Side-chain replacements in a nanobody against a pyrin domain-containing protein

The target was a pyrin domain-containing protein from Durocryptodira, possibly a single domain of it: MEKTVTDLLLETLEELGKDDLKRFKWKLKEIKVENQYNNIPWGKLETARPVDVAKELLNYYGEHYRVEVTIQVLRSIHRRDLTDRLTKATQAGKGVTKFFPHT

The starting nanobody, numbered sequentially like the target, was: DVQLVESGGGLVHPGGSLRLSCAASGRTSSIVLMGWFRQAPGKDREFVAAISWSFGITYYADSVQGRFTISRDNDKNSVYLQMNSLKPEDTAVYYCAAVMLRKGGNPRKLYTYWGRGTQVTVSS

Predicted complex (target, then binder):
Amino acid sequence: MEKTVTDLLLETLEELGKDDLKRFKWKLKEIKVENQYNNIPWGKLETARPVDVAKELLNYYGEHYRVEVTIQVLRSIHRRDLTDRLTKATQAGKGVTKFFPHT
Amino acid sequence: DVQLVESGGGLVHPGGSLRLSCAASGRTSSIVLMGWFRQAPGKDREFVAAISWSFGITYYADSVQGRFTISRDNDKNSVYLQMNSLKPEDTAVYYCAAVMLRKGGNPRKLYTYWGRGTQVTVSS
């Protein structure tokens, strides 16, 4: 069974330790996003588990933009290992190509 | 609504280089992602490279990783593909694609626009 984008994001978030998850949430709250999106409010992130964070990413940013936001926040907390893995998984064709339907 | 115009295709020898350009014009709301696909005769269109607009995250197909470089110029609504170490297998029509949000619309709904394509031929 092929992993979904949701599965990839959740796995990535679950690899963060307690301190890195806190940093991720704080940076996620502050990230500058395109004007059409609203940032996730701190009240939804403060006590969120990885599964809750993944849910809010989908709710606020949708199918594609949640990946971009996640990668950028991981960059800002210096988890290049997770950034590289998530980028590679996305470019292996299914994550990125889903946003260009009927190529 | 939105028009994508590719340029820079042509004929080169193996090992050569080309630089493709694509400019988006018209009603260009918020660009989310721009990229390149290619289609060789008798084959399905395949992904080549993409770059995210907000954060500059780059994505590459395995077949071009390390040889092609995608970049963007947000001020010009343009994306570029630097193609180095070209091989006969890279011969194809290259299509620019852009994924956009529409102003006032559902931010979860994305719209994809395609260019007309530019021919790249790698031959001795």

All structures here were computed, so every effect on binding is a prediction and none was measured.

The first variant took the binder's CDR2 serine 52 to glutamate; should it be adopted, the target would be expected to be held far more weakly. Ser52 had hydrogen-bonded to target Glu68, whereas the variant gave no reliable binding pose. A longer, negatively charged side chain probably crowded and repelled that carboxylate. The starting design remained the incumbent.

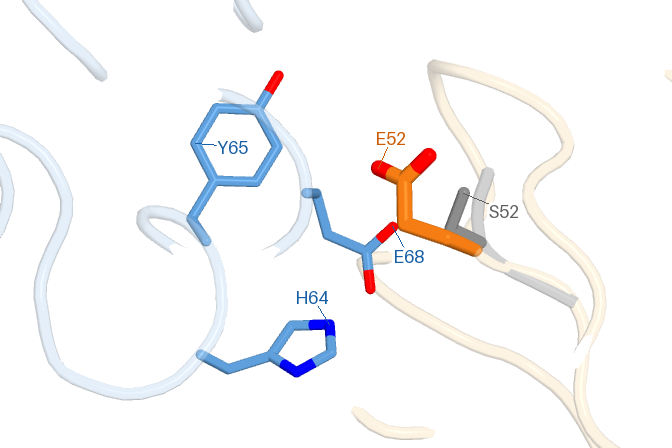
Serine 52 to glutamate, overlaid on the earlier pose near target His64, Tyr65 and Glu68, with the old side chain gray, the new one orange and target residues blue. Only one of the repeated predictions is pictured each time, with dashes for its possible hydrogen bonds; a bond that most other predictions lack is treated as absent in the text.

Tyrosine 59 to phenylalanine, in CDR2, was predicted to bind more weakly than the incumbent. Tyr59 had hydrogen-bonded to target Glu68 and lain against Thr87, Thr90, Gln91 and Val96. Phenylalanine kept only Gln91 and Val96, and binder Phe55 lost its backbone hydrogen bond to target Arg75. The hydroxyl seemed to help seat the ring among these partly polar neighbors, and tyrosine stayed.

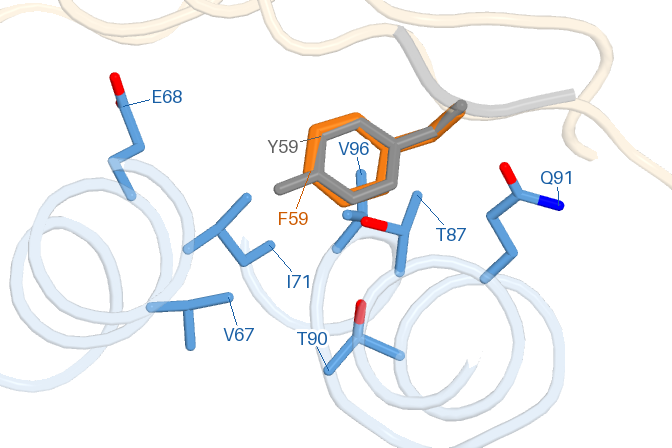
Tyrosine 59 to phenylalanine, with target Glu68, Thr87, Thr90, Gln91 and Val96.

As a result of changing valine 32 to leucine in CDR1, modeled affinity was gained. Valine had only grazed target His64 and Tyr65, while leucine settled against Glu34 and Tyr65. Its extra reach probably filled a gap beside the target's tyrosine ring. This variant became the incumbent.

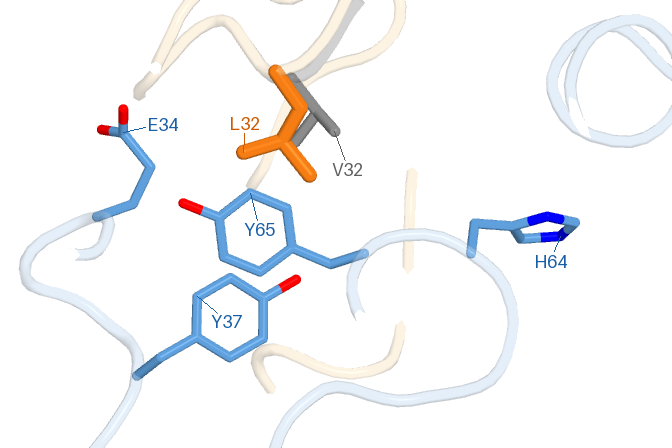
Valine 32 to leucine, with target Glu34, His64 and Tyr65.

Replacing proline 107 with asparagine in CDR3 greatly weakened predicted affinity. Proline had rested against target Gln36 and Tyr37, with a backbone hydrogen bond to Tyr37. Asparagine found no stable partner, and binder Ser30 lost its hydrogen bond to target Gln36. The rigid proline ring may have held the loop in a shape suited to this edge of the target, and it was retained.

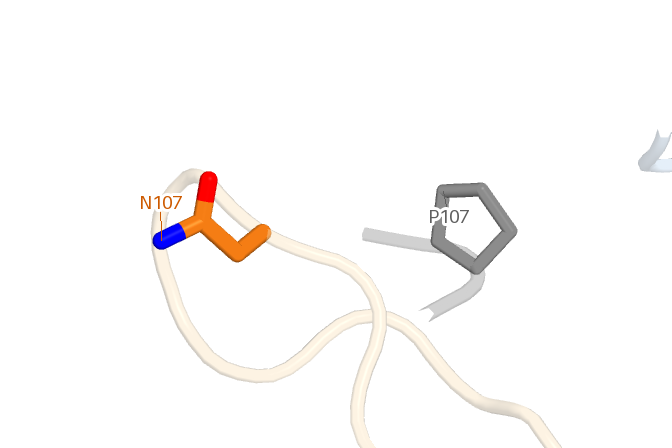
Proline 107 to asparagine, with the old binder overlaid on the new pose and no target residue near enough to draw.

With CDR2 tyrosine 59 to tryptophan, the target was predicted to be held more tightly. In the incumbent's model, tyrosine had touched target Ile71, Thr87, Thr90, Gln91 and Val96. Tryptophan gave up Ile71 but stayed against Thr87, Gln91 and Val96, and hydrogen-bonded to Thr90 and the Thr87 backbone. The indole apparently supplied both a broad surface and a well-placed donor. It joined Leu32 in the new incumbent.

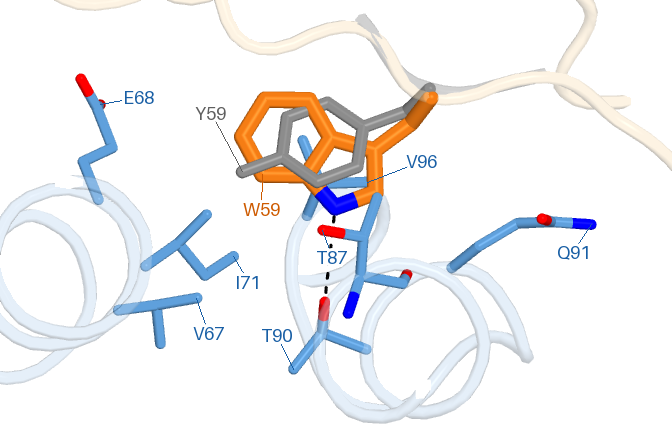
Tyrosine 59 to tryptophan, with target Ile71, Thr87, Thr90, Gln91 and Val96.

Leucine 32 to proline, in CDR1, was far weaker than the incumbent in the prediction. Leucine had fitted against target His64 and Tyr65, but proline merely brushed Gln36, His64 and Glu68. In CDR3, Leu101 lost its contact with target Tyr37 and Pro107 its hydrogen bond to the same residue. Proline's short reach and constrained backbone may have unsettled the neighboring loops, and it was discarded.

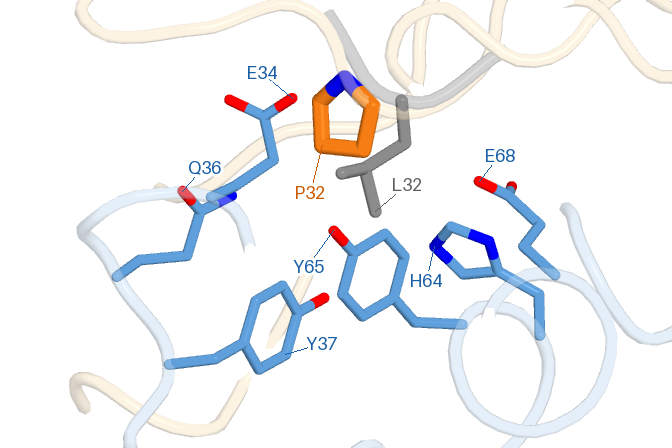
Leucine 32 to proline, with target Gln36, His64, Tyr65 and Glu68.

Changing isoleucine 57 to threonine in CDR2 cost predicted affinity. Isoleucine had leaned on target Glu68 and Ile71. Threonine kept Ile71 and hydrogen-bonded to Arg75, but lost Glu68, while binder Phe55 lost its own backbone bond to Arg75. The new polar contact apparently did not repay these losses, including the reduced nonpolar cover of the helix. Isoleucine stayed.

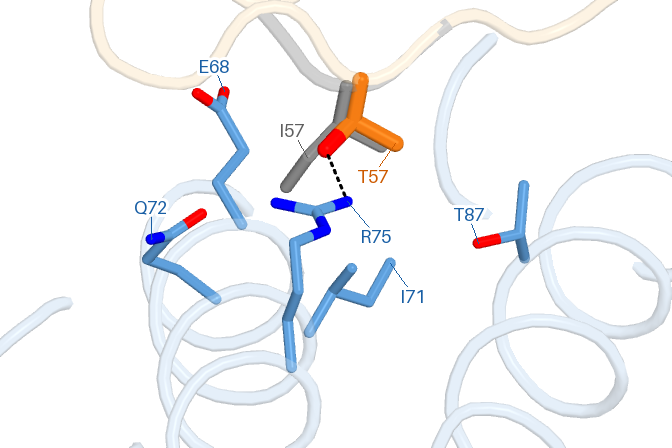
Isoleucine 57 to threonine, with target Glu68, Ile71 and Arg75.

Proline 107 to tyrosine, in CDR3, weakened computed affinity. Like asparagine, tyrosine made no lasting contact where proline had engaged target Gln36 and Tyr37. Binder Arg108 also lost its hydrogen bonds to the backbone of target Leu58 and Asn59. Since neither a small polar residue nor a large aromatic one could stand in, proline's value probably lay in shaping the loop. The incumbent was unchanged.

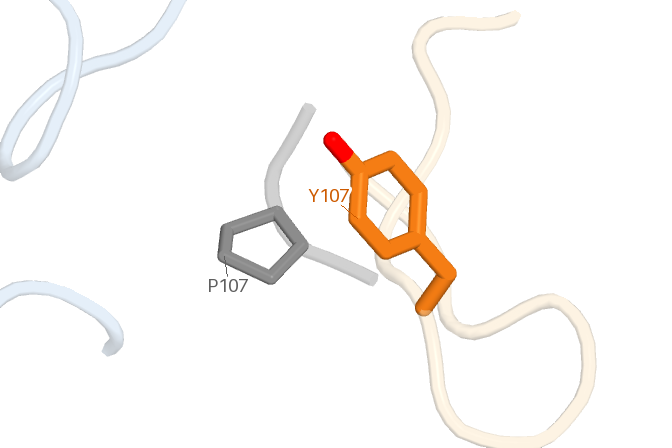
Proline 107 to tyrosine, with the old binder overlaid on the new pose and no target residue close enough to show.

Should CDR1 leucine 32 to tyrosine be adopted, the target would be expected to be held much more weakly. Tyrosine kept leucine's contacts with target His64 and Tyr65, reached Glu68 and Phe99, and hydrogen-bonded to the His64 backbone. However, binder Leu33, Phe55 and Leu101 lost their contacts with target His64, Tyr65 and Gln36, respectively. The bulky ring may have won its contacts by displacing its neighbors. Leucine was kept.

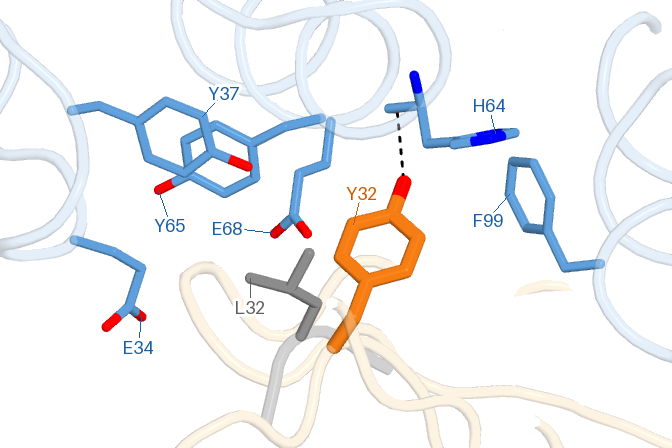
Leucine 32 to tyrosine, with target His64, Tyr65, Glu68 and Phe99.

Valine 99 to leucine, in CDR3, gave stronger predicted binding than the incumbent. Valine had sat against target Phe99 and Phe100; leucine kept both and extended to His64, which binder Leu110 no longer touched. The longer aliphatic side chain probably filled the space among these rings more fully. It was carried forward with Leu32 and Trp59 as the incumbent.

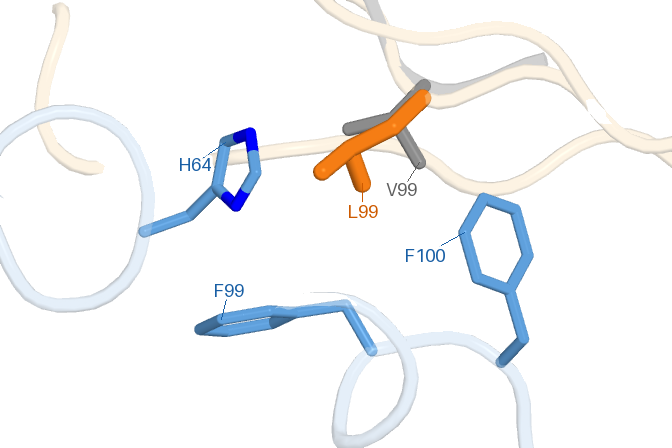
Valine 99 to leucine, with target His64, Phe99 and Phe100.

As a result of changing isoleucine 57 to aspartate in CDR2, much of the predicted affinity was lost. Isoleucine had covered target Glu68 and Ile71, but with aspartate no dependable pose emerged. A carboxylate between an acidic residue and a hydrophobic one would likely be repelled and poorly solvated. As with threonine, the result suggested a preference for a nonpolar side chain, and isoleucine remained.

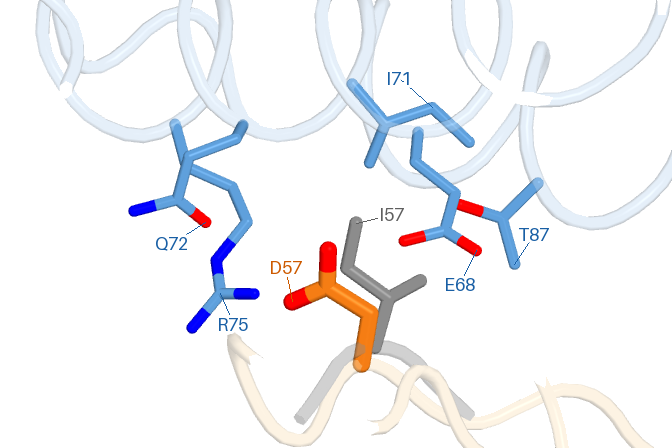
Isoleucine 57 to aspartate, overlaid on the earlier pose near target Glu68, Ile71 and Arg75.

Arginine 108 to methionine, in CDR3, left modeled affinity about as it was. Arginine had lain against target Asn59 and hydrogen-bonded to its backbone. Methionine instead met Tyr37, Tyr60 and Tyr61, and binder Arg102 gained a backbone hydrogen bond to target Gln36. Contact with aromatic rings seemed to offset the lost polar interaction. The incumbent kept its arginine.

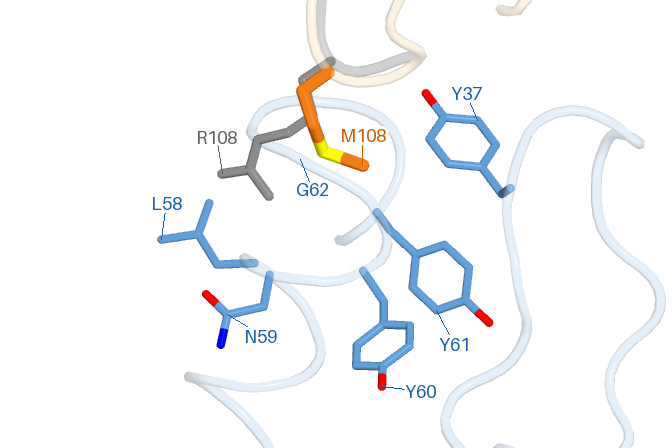
Arginine 108 to methionine, with target Tyr37, Asn59, Tyr60 and Tyr61.

With alanine 50 to phenylalanine in CDR2, the target was predicted to be held far more weakly. Alanine had only skimmed target Val96, and the variant could not be placed on the target with confidence. So light a contact need not have meant spare room: the ring may have collided with the target or with adjacent binder side chains. Alanine stayed.

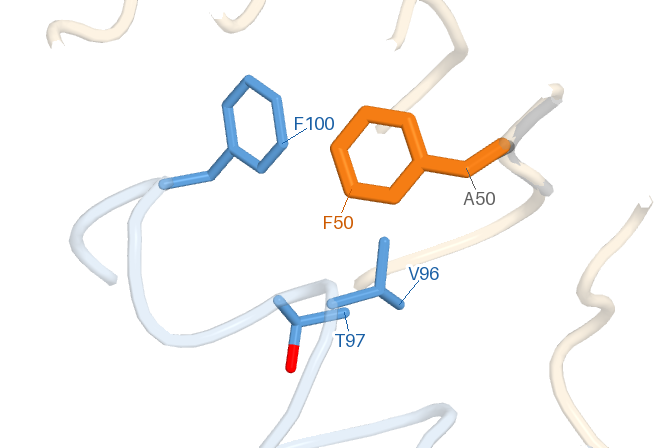
Alanine 50 to phenylalanine, overlaid on the earlier pose near target Val96, Thr97 and Phe100.

Serine 54 to lysine, in CDR2, was roughly equivalent to the incumbent in predicted binding. Serine had hydrogen-bonded to target Glu34 and Tyr65. Lysine lost those bonds and lay against Val33, forming no salt bridge with Glu34, while binder Leu32 gained contact with that glutamate. The serine's bonds thus appeared replaceable, but lysine offered no advantage and was not adopted.

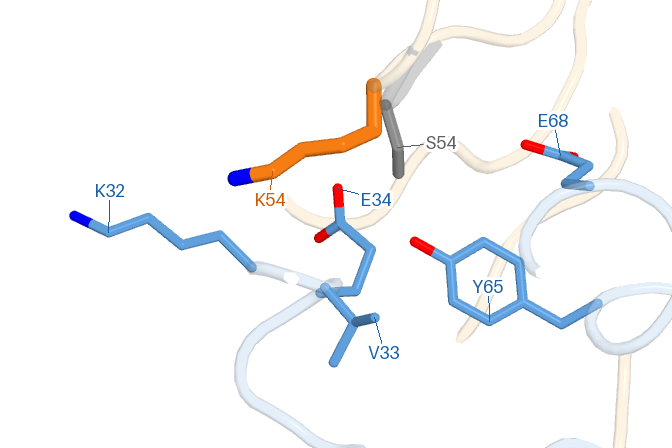
Serine 54 to lysine, with target Val33, Glu34 and Tyr65.

Changing alanine 97 to valine, at the base of CDR3, brought neither a clear gain nor a clear loss of computed affinity. Both residues touched target Phe100. Binder Leu99 lost its contact with that ring, while Thr112 gained one with target Phe99. The added bulk seemed only to redistribute contacts, and the incumbent stood.

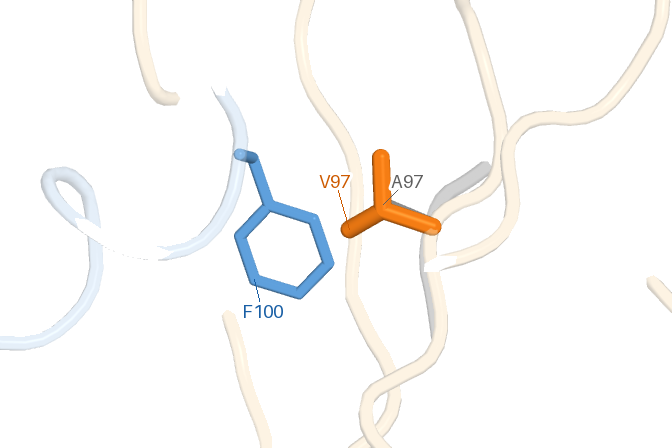
Alanine 97 to valine, with target Phe100.

Reverting tryptophan 59 to tyrosine in CDR2 weakened predicted affinity. Tyrosine retained the contacts with target Thr87, Gln91 and Val96 but not the hydrogen bond to Thr90. The salt bridge between binder framework residue Asp62 and target Lys88 also disappeared. This agreed with the earlier comparison and suggested that the indole steadied this end of the interface. Tryptophan was retained.

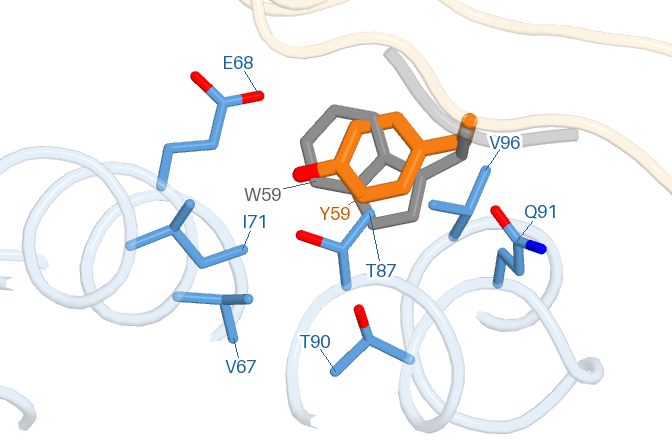
Tryptophan 59 to tyrosine, with target Thr87, Thr90, Gln91 and Val96.

Should CDR3 leucine 101 to glycine be adopted, the target would be expected to be held more weakly. Leucine had lain against target Gln36 and Tyr37, whereas glycine scarcely reached Gln36. The hydrogen bonds from binder Ser30 and Pro107 to these target residues vanished too. Removing the side chain probably both stripped away surface and loosened the loop, and the variant was set aside.

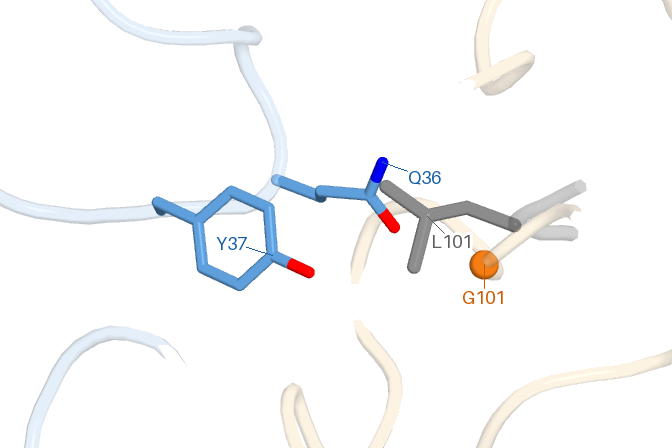
Leucine 101 to glycine, with target Gln36 and Tyr37.

Alanine 97 to leucine, in CDR3, was about level with the incumbent in predicted binding. Leucine met target Pro101 where alanine had met Phe100. Binder Phe37 also lost contact with target Phe100, but binder Phe47 and Ala50 gained it. As with valine, the site appeared to absorb a larger aliphatic residue through rearrangement, and alanine stayed.

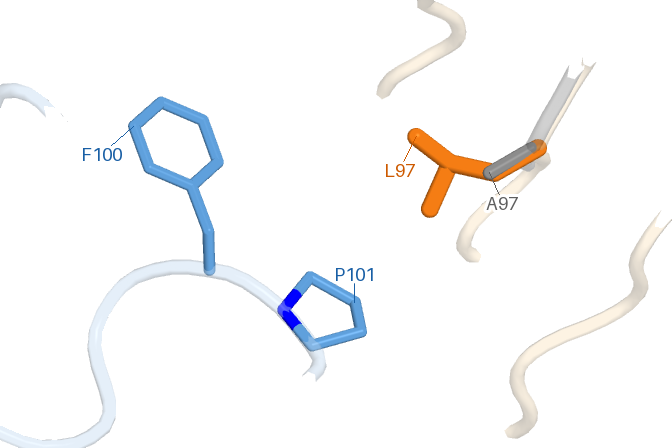
Alanine 97 to leucine, with target Phe100 and Pro101.

The best design overall carried valine 32 to leucine, tyrosine 59 to tryptophan and valine 99 to leucine. It had a confidently modeled interface and was predicted to bind far better than the start: DVQLVESGGGLVHPGGSLRLSCAASGRTSSILLMGWFRQAPGKDREFVAAISWSFGITWYADSVQGRFTISRDNDKNSVYLQMNSLKPEDTAVYYCAALMLRKGGNPRKLYTYWGRGTQVTVSS

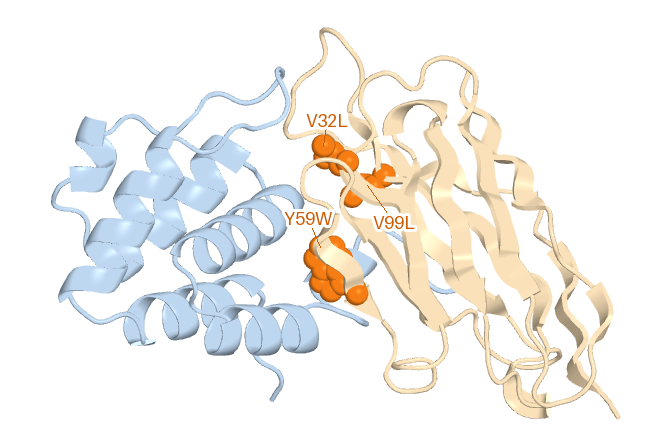
The final complex, with the target pale blue, the binder pale orange and the side chains that differ from the start as orange spheres.

For this target, the predictions favored closely fitted nonpolar side chains supported by well-placed hydrogen bonds. Target His64, Tyr65, Phe99 and Phe100 were best served by leucines at binder positions 32 and 99, and the patch from target Thr87 to Val96 by a large aromatic donor at binder 59, with tryptophan ahead of tyrosine and tyrosine ahead of phenylalanine. Target Glu68 and Ile71 favored the small hydroxyl of binder Ser52 and the hydrophobic Ile57, while target Gln36 and Tyr37 favored binder Leu101 and the rigid Pro107. Binder Phe55 and the framework aromatics Phe37, Phe47 and Trp114 also lined the interface but were never varied.

Binder positions 54, 97 and 108 tolerated the replacements tried without benefiting from them. The predictions argued against acidic residues facing target Glu68, a bulky ring at binder 32 or 50, proline at 32, a polar residue at 57, and giving up Leu101 or Pro107.